Minibinder substitutions against an Actinomycetota PepSY domain-containing protein

Target sequence: MFEAVEFIEIQEEGRPNPTPSERVLGTFADEQEAVAVGRAAKDQFHSEGRAEYAWWVVRNQGAQLANWIADSSNNQEFVLDLRTGQLVEVE

Starting binder sequence: SKEKKRLYKIALKEFKKVIKKYPTKKGIEKVKKEFVKIVRKYLLNDAINQGRLAKEFFKWLREVRAQ

A model of the two together, with the target as the first chain:
Amino acid sequence: MFEAVEFIEIQEEGRPNPTPSERVLGTFADEQEAVAVGRAAKDQFHSEGRAEYAWWVVRNQGAQLANWIADSSNNQEFVLDLRTGQLVEVE
Amino acid sequence: SKEKKRLYKIALKEFKKVIKKYPTKKGIEKVKKEFVKIVRKYLLNDAINQGRLAKEFFKWLREVRAQ
Repeated sequence: MFEAVEFIEIQEEGRPNPTPSERVLGTFADEQEAVAVGRAAKDQFHSEGRAEYAWWVVRNQGAQLANWIADSSNNQEFVLDLRTGQLVEVE
Repeated sequence: SKEKKRLYKIALKEFKKVIKKYPTKKGIEKVKKEFVKIVRKYLLNDAINQGRLAKEFFKWLREVRAQ
């Protein structure tokens, strides 16, 4: 079972590294479903003008497989694939 | 945790050395490889600090692409 988890960094006055909120988006049989859910959450986050940084992980039985990170203010998205060791930019 | 904070400080220091060594866009692929090595070495399964270190990478990437 694959789990998609969202981390959102909320800007706090005087704190350079605030602790992000953590929200489980769901658990899925298919990794691509977990990825799609995370991407949809990222797109919604952008459209609502929320916190500047967010990232999403896909886990399998607690082990992280990928971490994919978006900077919505700068339209940047990367996937860090922990199984392959690759960091790939998403267009 | 205290150990995760310690490991992040080490990872950040190492990454700052990497981006100093490669100050232009010609180094993008090398910096990407070093970023992954640092994450695997110090931040494996630490999603929060992976995200924080990625902010530094994104900042550097924007800077070198703007040159």

The site lay across the target's strands and neighbouring loops. Helix 2 of the 67-residue binder met target L80, L82, G85 and L87, while helix 3 ran from target F7 and P20 across Y53 and I69 to F78, with target E9, D71 and E89 offering negative charges. All structures were computed, and every statement about binding rests on a prediction of the interface, with nothing measured.

Each design was built from and compared with the reference, meaning the best design up to that point, initially the starting binder. Substitutions were always in the binder and were carried forward only where stated.

1. R52→P/F58→W. Binder R52 had hydrogen-bonded to the backbone of target N17 and P18, and F58 had rested against target Y53, I69, D71, Q76 and F78. Predicted binding was reduced. No reliable pose emerged. Proline may have disrupted helix 3, or tryptophan may have been too bulky.

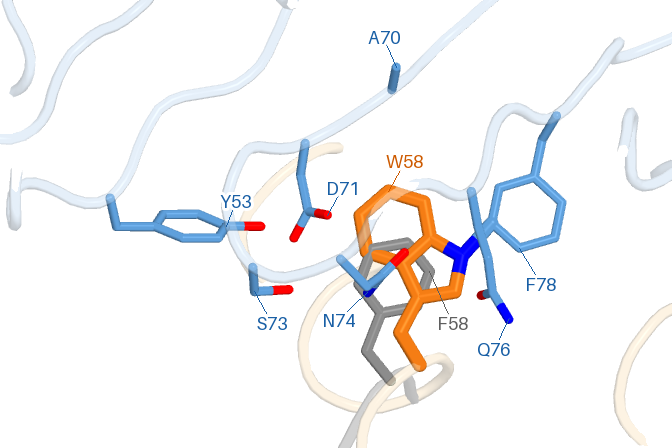
F58→W near target Y53, D71, Q76 and F78, with the old side chain gray, the new one orange and target residues blue. Throughout, dashed lines are the polar contacts of just the one model drawn; the text goes by what most predictions agree on, which may be fewer bonds.

2. R52→K/R62→N. Besides the loop contacts of R52, this involved the salt bridge from R62 to target D71 and its hydrogen bond to Q76. The design came out behind in the prediction. K52 lay against target P20, and N62 hydrogen-bonded to target S73 and N74. These new contacts apparently did not make up for those of the arginines.

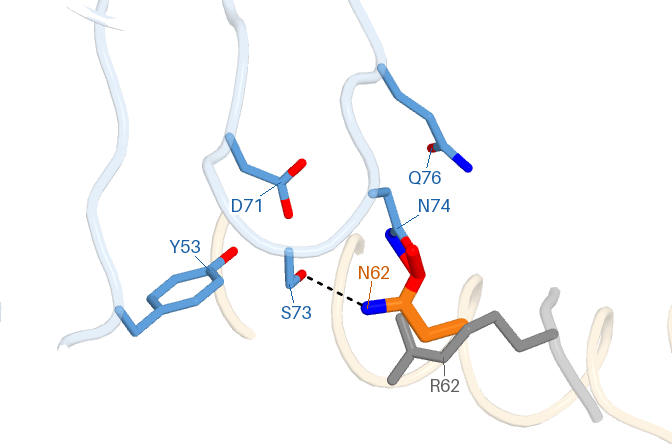
R62→N with target D71, S73, N74 and Q76.

3. F58→V/R65→M. F58 had spanned the target surface from Y53 to F78, and R65 had paired with target E89. The modelled interaction got weaker. V58 reached only target F78, and M65 found no lasting partner. Lost packing, the lost salt bridge or both could have been responsible.

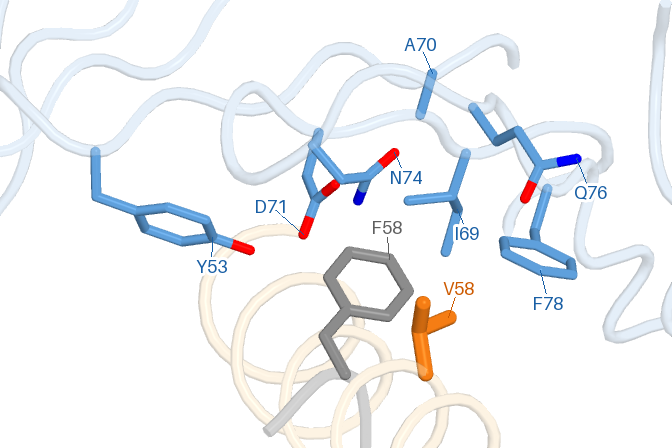
F58→V with target Y53, I69, D71, Q76 and F78.

4. F35→M/K55→M. F35 had touched target L87, while K55 had formed a salt bridge with target E9 and leaned on Y53. The pair was expected to reduce affinity. M35 still met L87, and M55 contacted target Y53, W55 and D71. The extra packing perhaps failed to offset losing the charge pair or the aromatic ring.

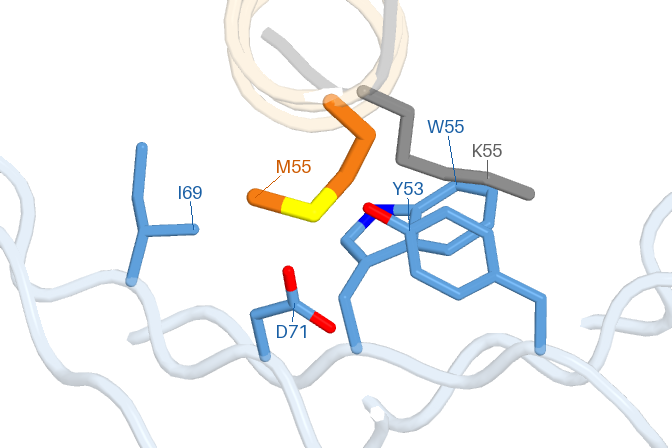
K55→M with target Y53, W55, I69 and D71, the old binder laid onto the new pose.

5. L61→I. The leucine, in helix 3, had rested on target F78. Predicted binding was improved, and this design became the reference. I61 only grazed target Q76 and F78, so its own contacts did not explain the gain. Binder F35 now reached target L80 and V36 shifted from L80 to Q86, suggesting that the helices had settled slightly differently.

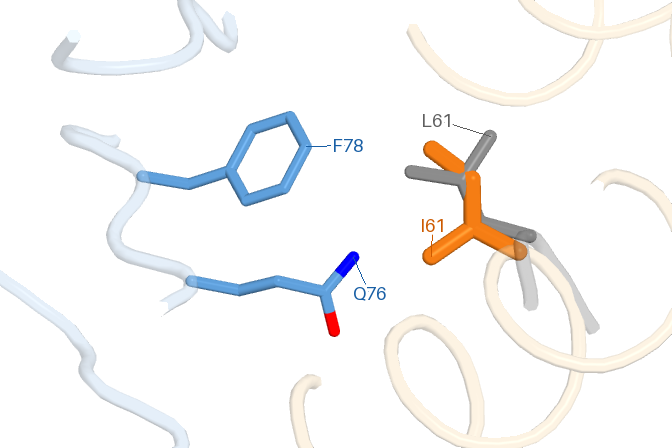
L61→I with target Q76 and F78.

6. A47→L. Near the start of helix 3, A47 had touched target F7 and hydrogen-bonded through its backbone to target W55. Predicted binding was weaker. Leucine kept both interactions and added target V57, R59 and Q64. The contacts gave no clear reason, though a larger side chain may have fitted awkwardly where the backbone approached the target so closely.

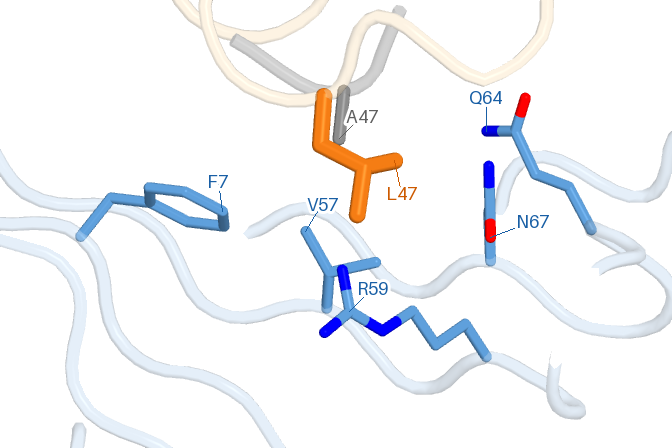
A47→L with target F7, V57, R59 and Q64.

7. F57→E. The binder's phenylalanine had lain against target F78 and L87. The design came out far behind in the prediction. It had no dependable pose, probably because a carboxylate is costly to bury against nonpolar side chains with no countercharge.

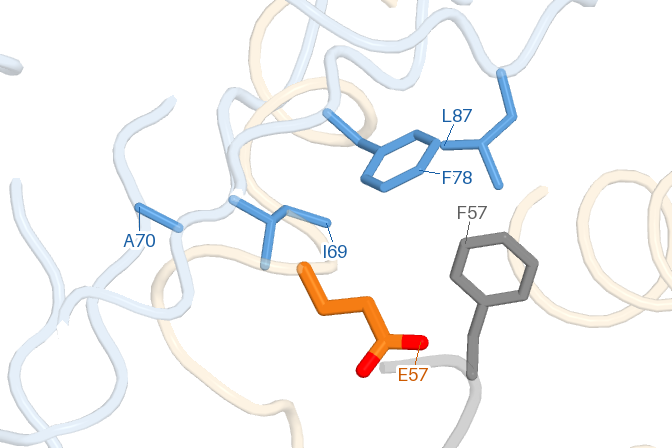
F57→E with target I69, F78 and L87, the variant laid onto the earlier design's pose.

8. R52→E/K55→E. R52 had hydrogen-bonded to the backbone of target P18, and K55 had contacted target E9 and Y53. Predicted binding was reduced. E55 stayed against Y53, but both glutamates sat close to the negatively charged E9. Repulsion in place of a salt bridge was the likely cause.

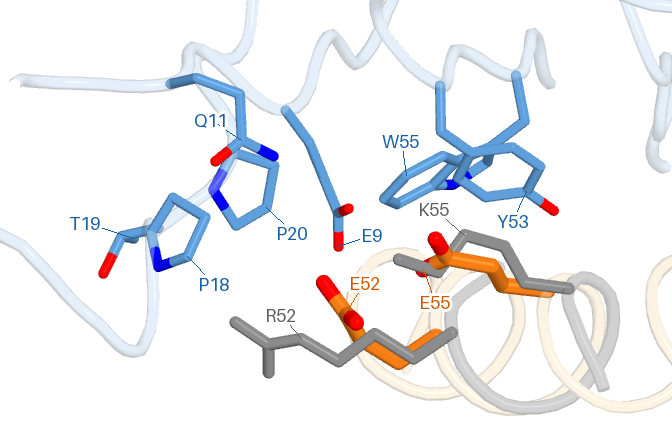
R52→E/K55→E with target E9, P18, Y53 and W55.

9. F35→D/A54→S. F35 had covered target L80 and L87, and A54 had touched target I69. The modelled interaction got much weaker. The binder could not be placed with confidence. Both substitutions brought polar groups to hydrophobic contacts, with the charged aspartate plausibly the harder to accommodate.

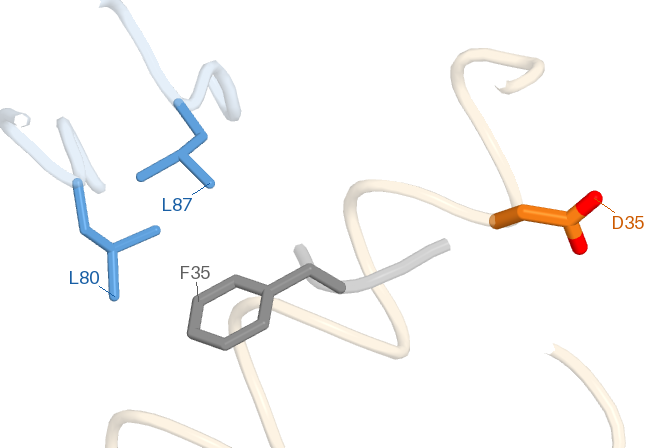
F35→D with target L80 and L87, the variant laid onto the earlier design's pose.

10. N45→S/A47→I. Loop residue N45 had just brushed target Q64, and A47 had contacted target F7 and W55. These substitutions were expected to reduce affinity. S45 formed a backbone hydrogen bond with Q64, while I47 moved onto target V57, R59 and A66 and lost the alanine's contacts. As in design 6, bulk at position 47 may have been unfavorable, although the serine could have contributed.

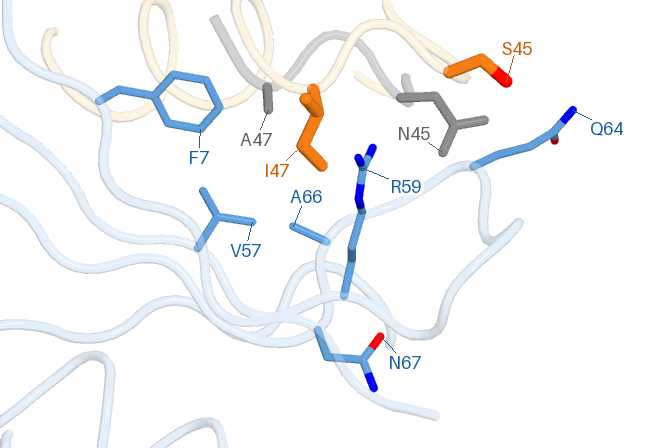
N45→S/A47→I with target F7, V57, R59, Q64 and A66.

11. R40→H/F58→A. R40, in helix 2, had hydrogen-bonded to the backbone of target L82, and F58 had packed broadly among target Y53, I69, F78 and their neighbours. Predicted binding was weaker. H40 hardly reached target L82 and G85, and A58 only skimmed Q76 and F78. Both replacements seemed too short to maintain the original interactions.

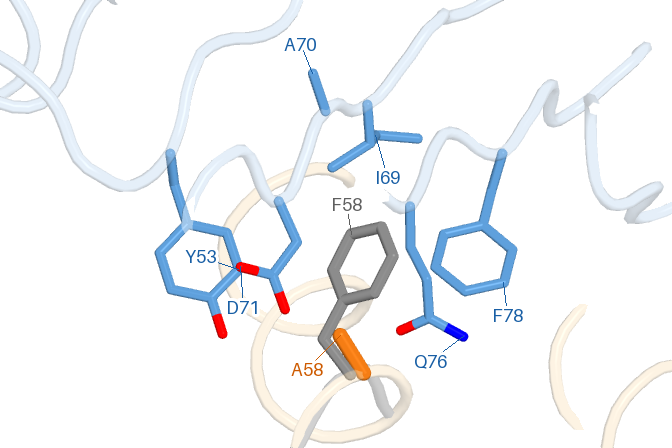
F58→A with target Y53, I69, D71, Q76 and F78.

12. F35→Y/F57→I. Both phenylalanines had touched target L87, with F35 also on L80 and F57 on F78. In the prediction, the design fell behind the reference. Each new residue retained only L87. Thinner coverage of this hydrophobic patch probably accounted for the loss.

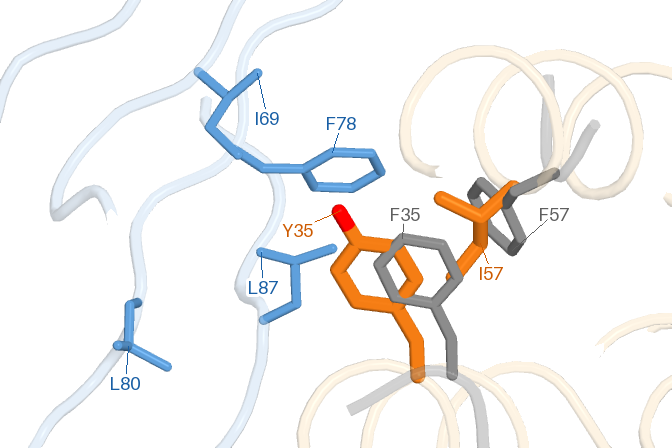
F35→Y/F57→I with target I69, F78, L80 and L87.

13. A54→M/R62→Q. A54 had sat against target I69, and R62 had paired with target D71 and touched N74. The modelled interaction got stronger, making this the new reference. M54 reached target L87, Q62 hydrogen-bonded to target Q76, and the backbones of binder G51 and K55 gained hydrogen bonds to target Y53. Methionine may have filled the hydrophobic surface well enough to outweigh the lost salt bridge, but neither substitution was tested alone.

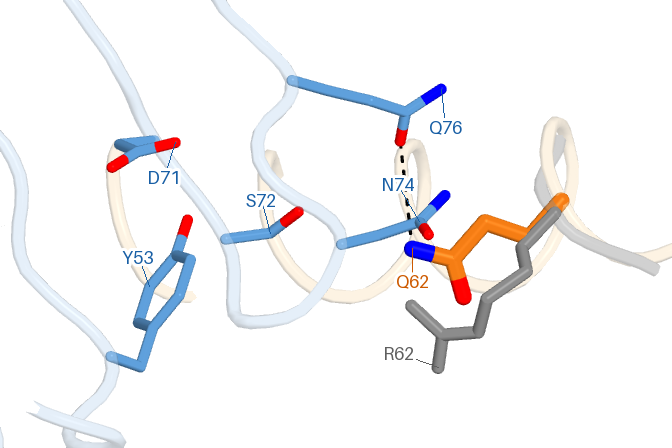
R62→Q with target D71, N74 and Q76.

14. I48→T/M54→A. I48 had packed against target F7 and P20, and M54 against target L87. Predicted binding was reduced. T48 kept only P20, and A54 returned to target I69. Both substitutions removed nonpolar bulk, so the result was consistent with a useful methionine without establishing it.

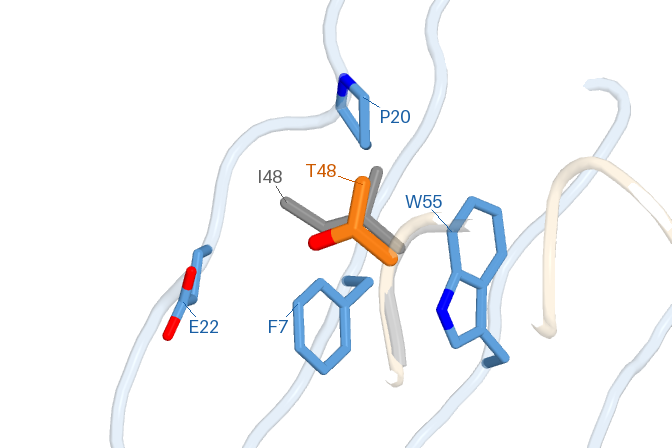
I48→T with target F7, P20 and W55.

15. I61→L. In the current reference, the isoleucine lay against target F78. Restoring leucine was expected to reduce affinity. L61 also touched F78, and binder Q50 and Q62 even gained contacts with target L80 and N74, respectively. The contacts left the outcome unexplained, but it agreed with design 5 in favoring isoleucine.

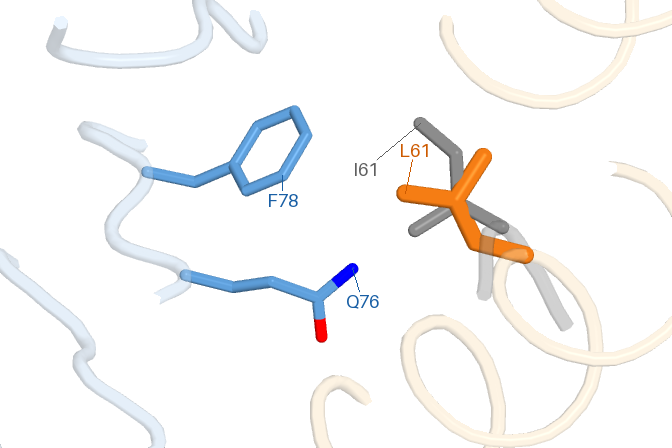
I61→L with target Q76 and F78.

16. F35→K. The ring had rested on target L80 and L87. Predicted binding was much weaker. Lysine scarcely touched L87, and binder M54 and F58 lost their contacts with target L87 and Y53, respectively. Together with design 9, this suggested that a charge of either sign suited the leucine patch poorly.

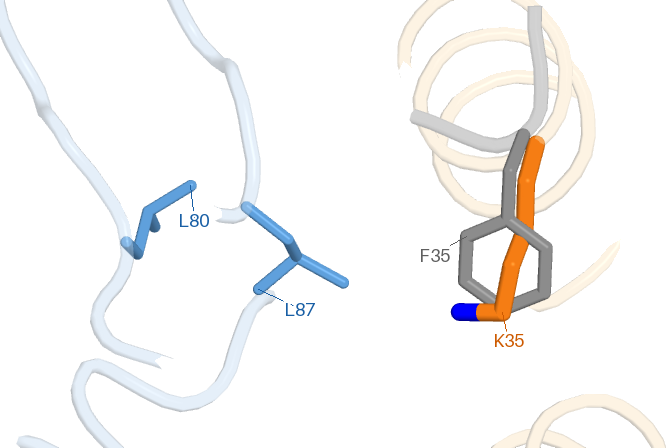
F35→K with target L80 and L87.

17. G51→A/Q62→R. G51 had made a backbone hydrogen bond to target Y53, and Q62 had hydrogen-bonded to target Q76. This design came out ahead in the prediction, and both substitutions were kept. A51 preserved the backbone bond and packed its methyl group against target W55 and I69. R62 regained the salt bridge to target D71 while contacting N74 and Q76. Added packing, alanine's greater helix propensity and the restored charge pair could each have helped.

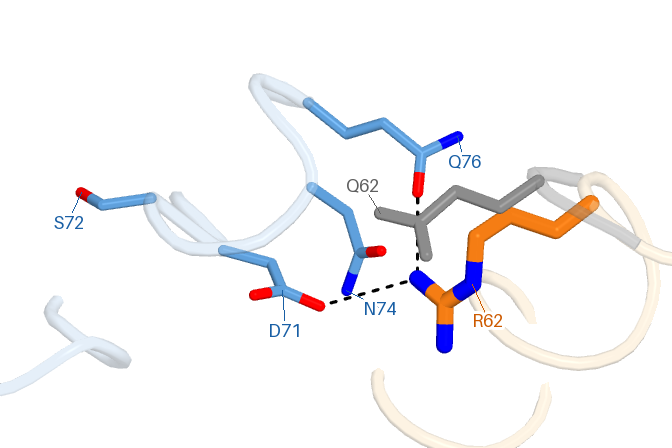
Q62→R with target D71, N74 and Q76.

Design 17 was the best overall, with a confidently modelled interface and far stronger predicted binding than the starting binder. Its net substitutions were G51→A/A54→M/L61→I.

Final binder sequence: SKEKKRLYKIALKEFKKVIKKYPTKKGIEKVKKEFVKIVRKYLLNDAINQARLMKEFFKWIREVRAQ

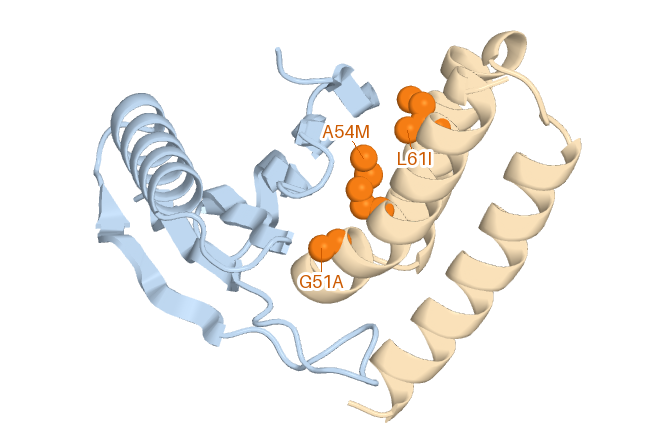
The final complex, with the target pale blue, the binder pale orange and side chains that differ from the start shown as orange spheres.

The predictions favored a hydrophobic binder face over target I69, F78, L80 and L87. Phenylalanines at binder positions 35, 57 and 58 carried much of this packing, joined by M54, which touched target I69, F78 and L87 in the final model. Isoleucine was preferred to leucine at 61. Toward the start of helix 3, the best design had alanines at 47 and 51, where the backbone hydrogen-bonded to the target, and I48 against target F7, P20 and W55.

Around that core, the predictions favored long, positively charged binder side chains: K55 for target E9, R62 for D71, R65 for E89, R40 for the L82 backbone and R52 beside N17. These were varied only in pairs of substitutions, so their individual value remained uncertain, and glutamine at 62 also appeared in an improved design. The clearest thing to avoid was charge at binder 35 or 57. The predictions also went against acidic residues near target E9, larger side chains at binder 47 and designs that shrank F58.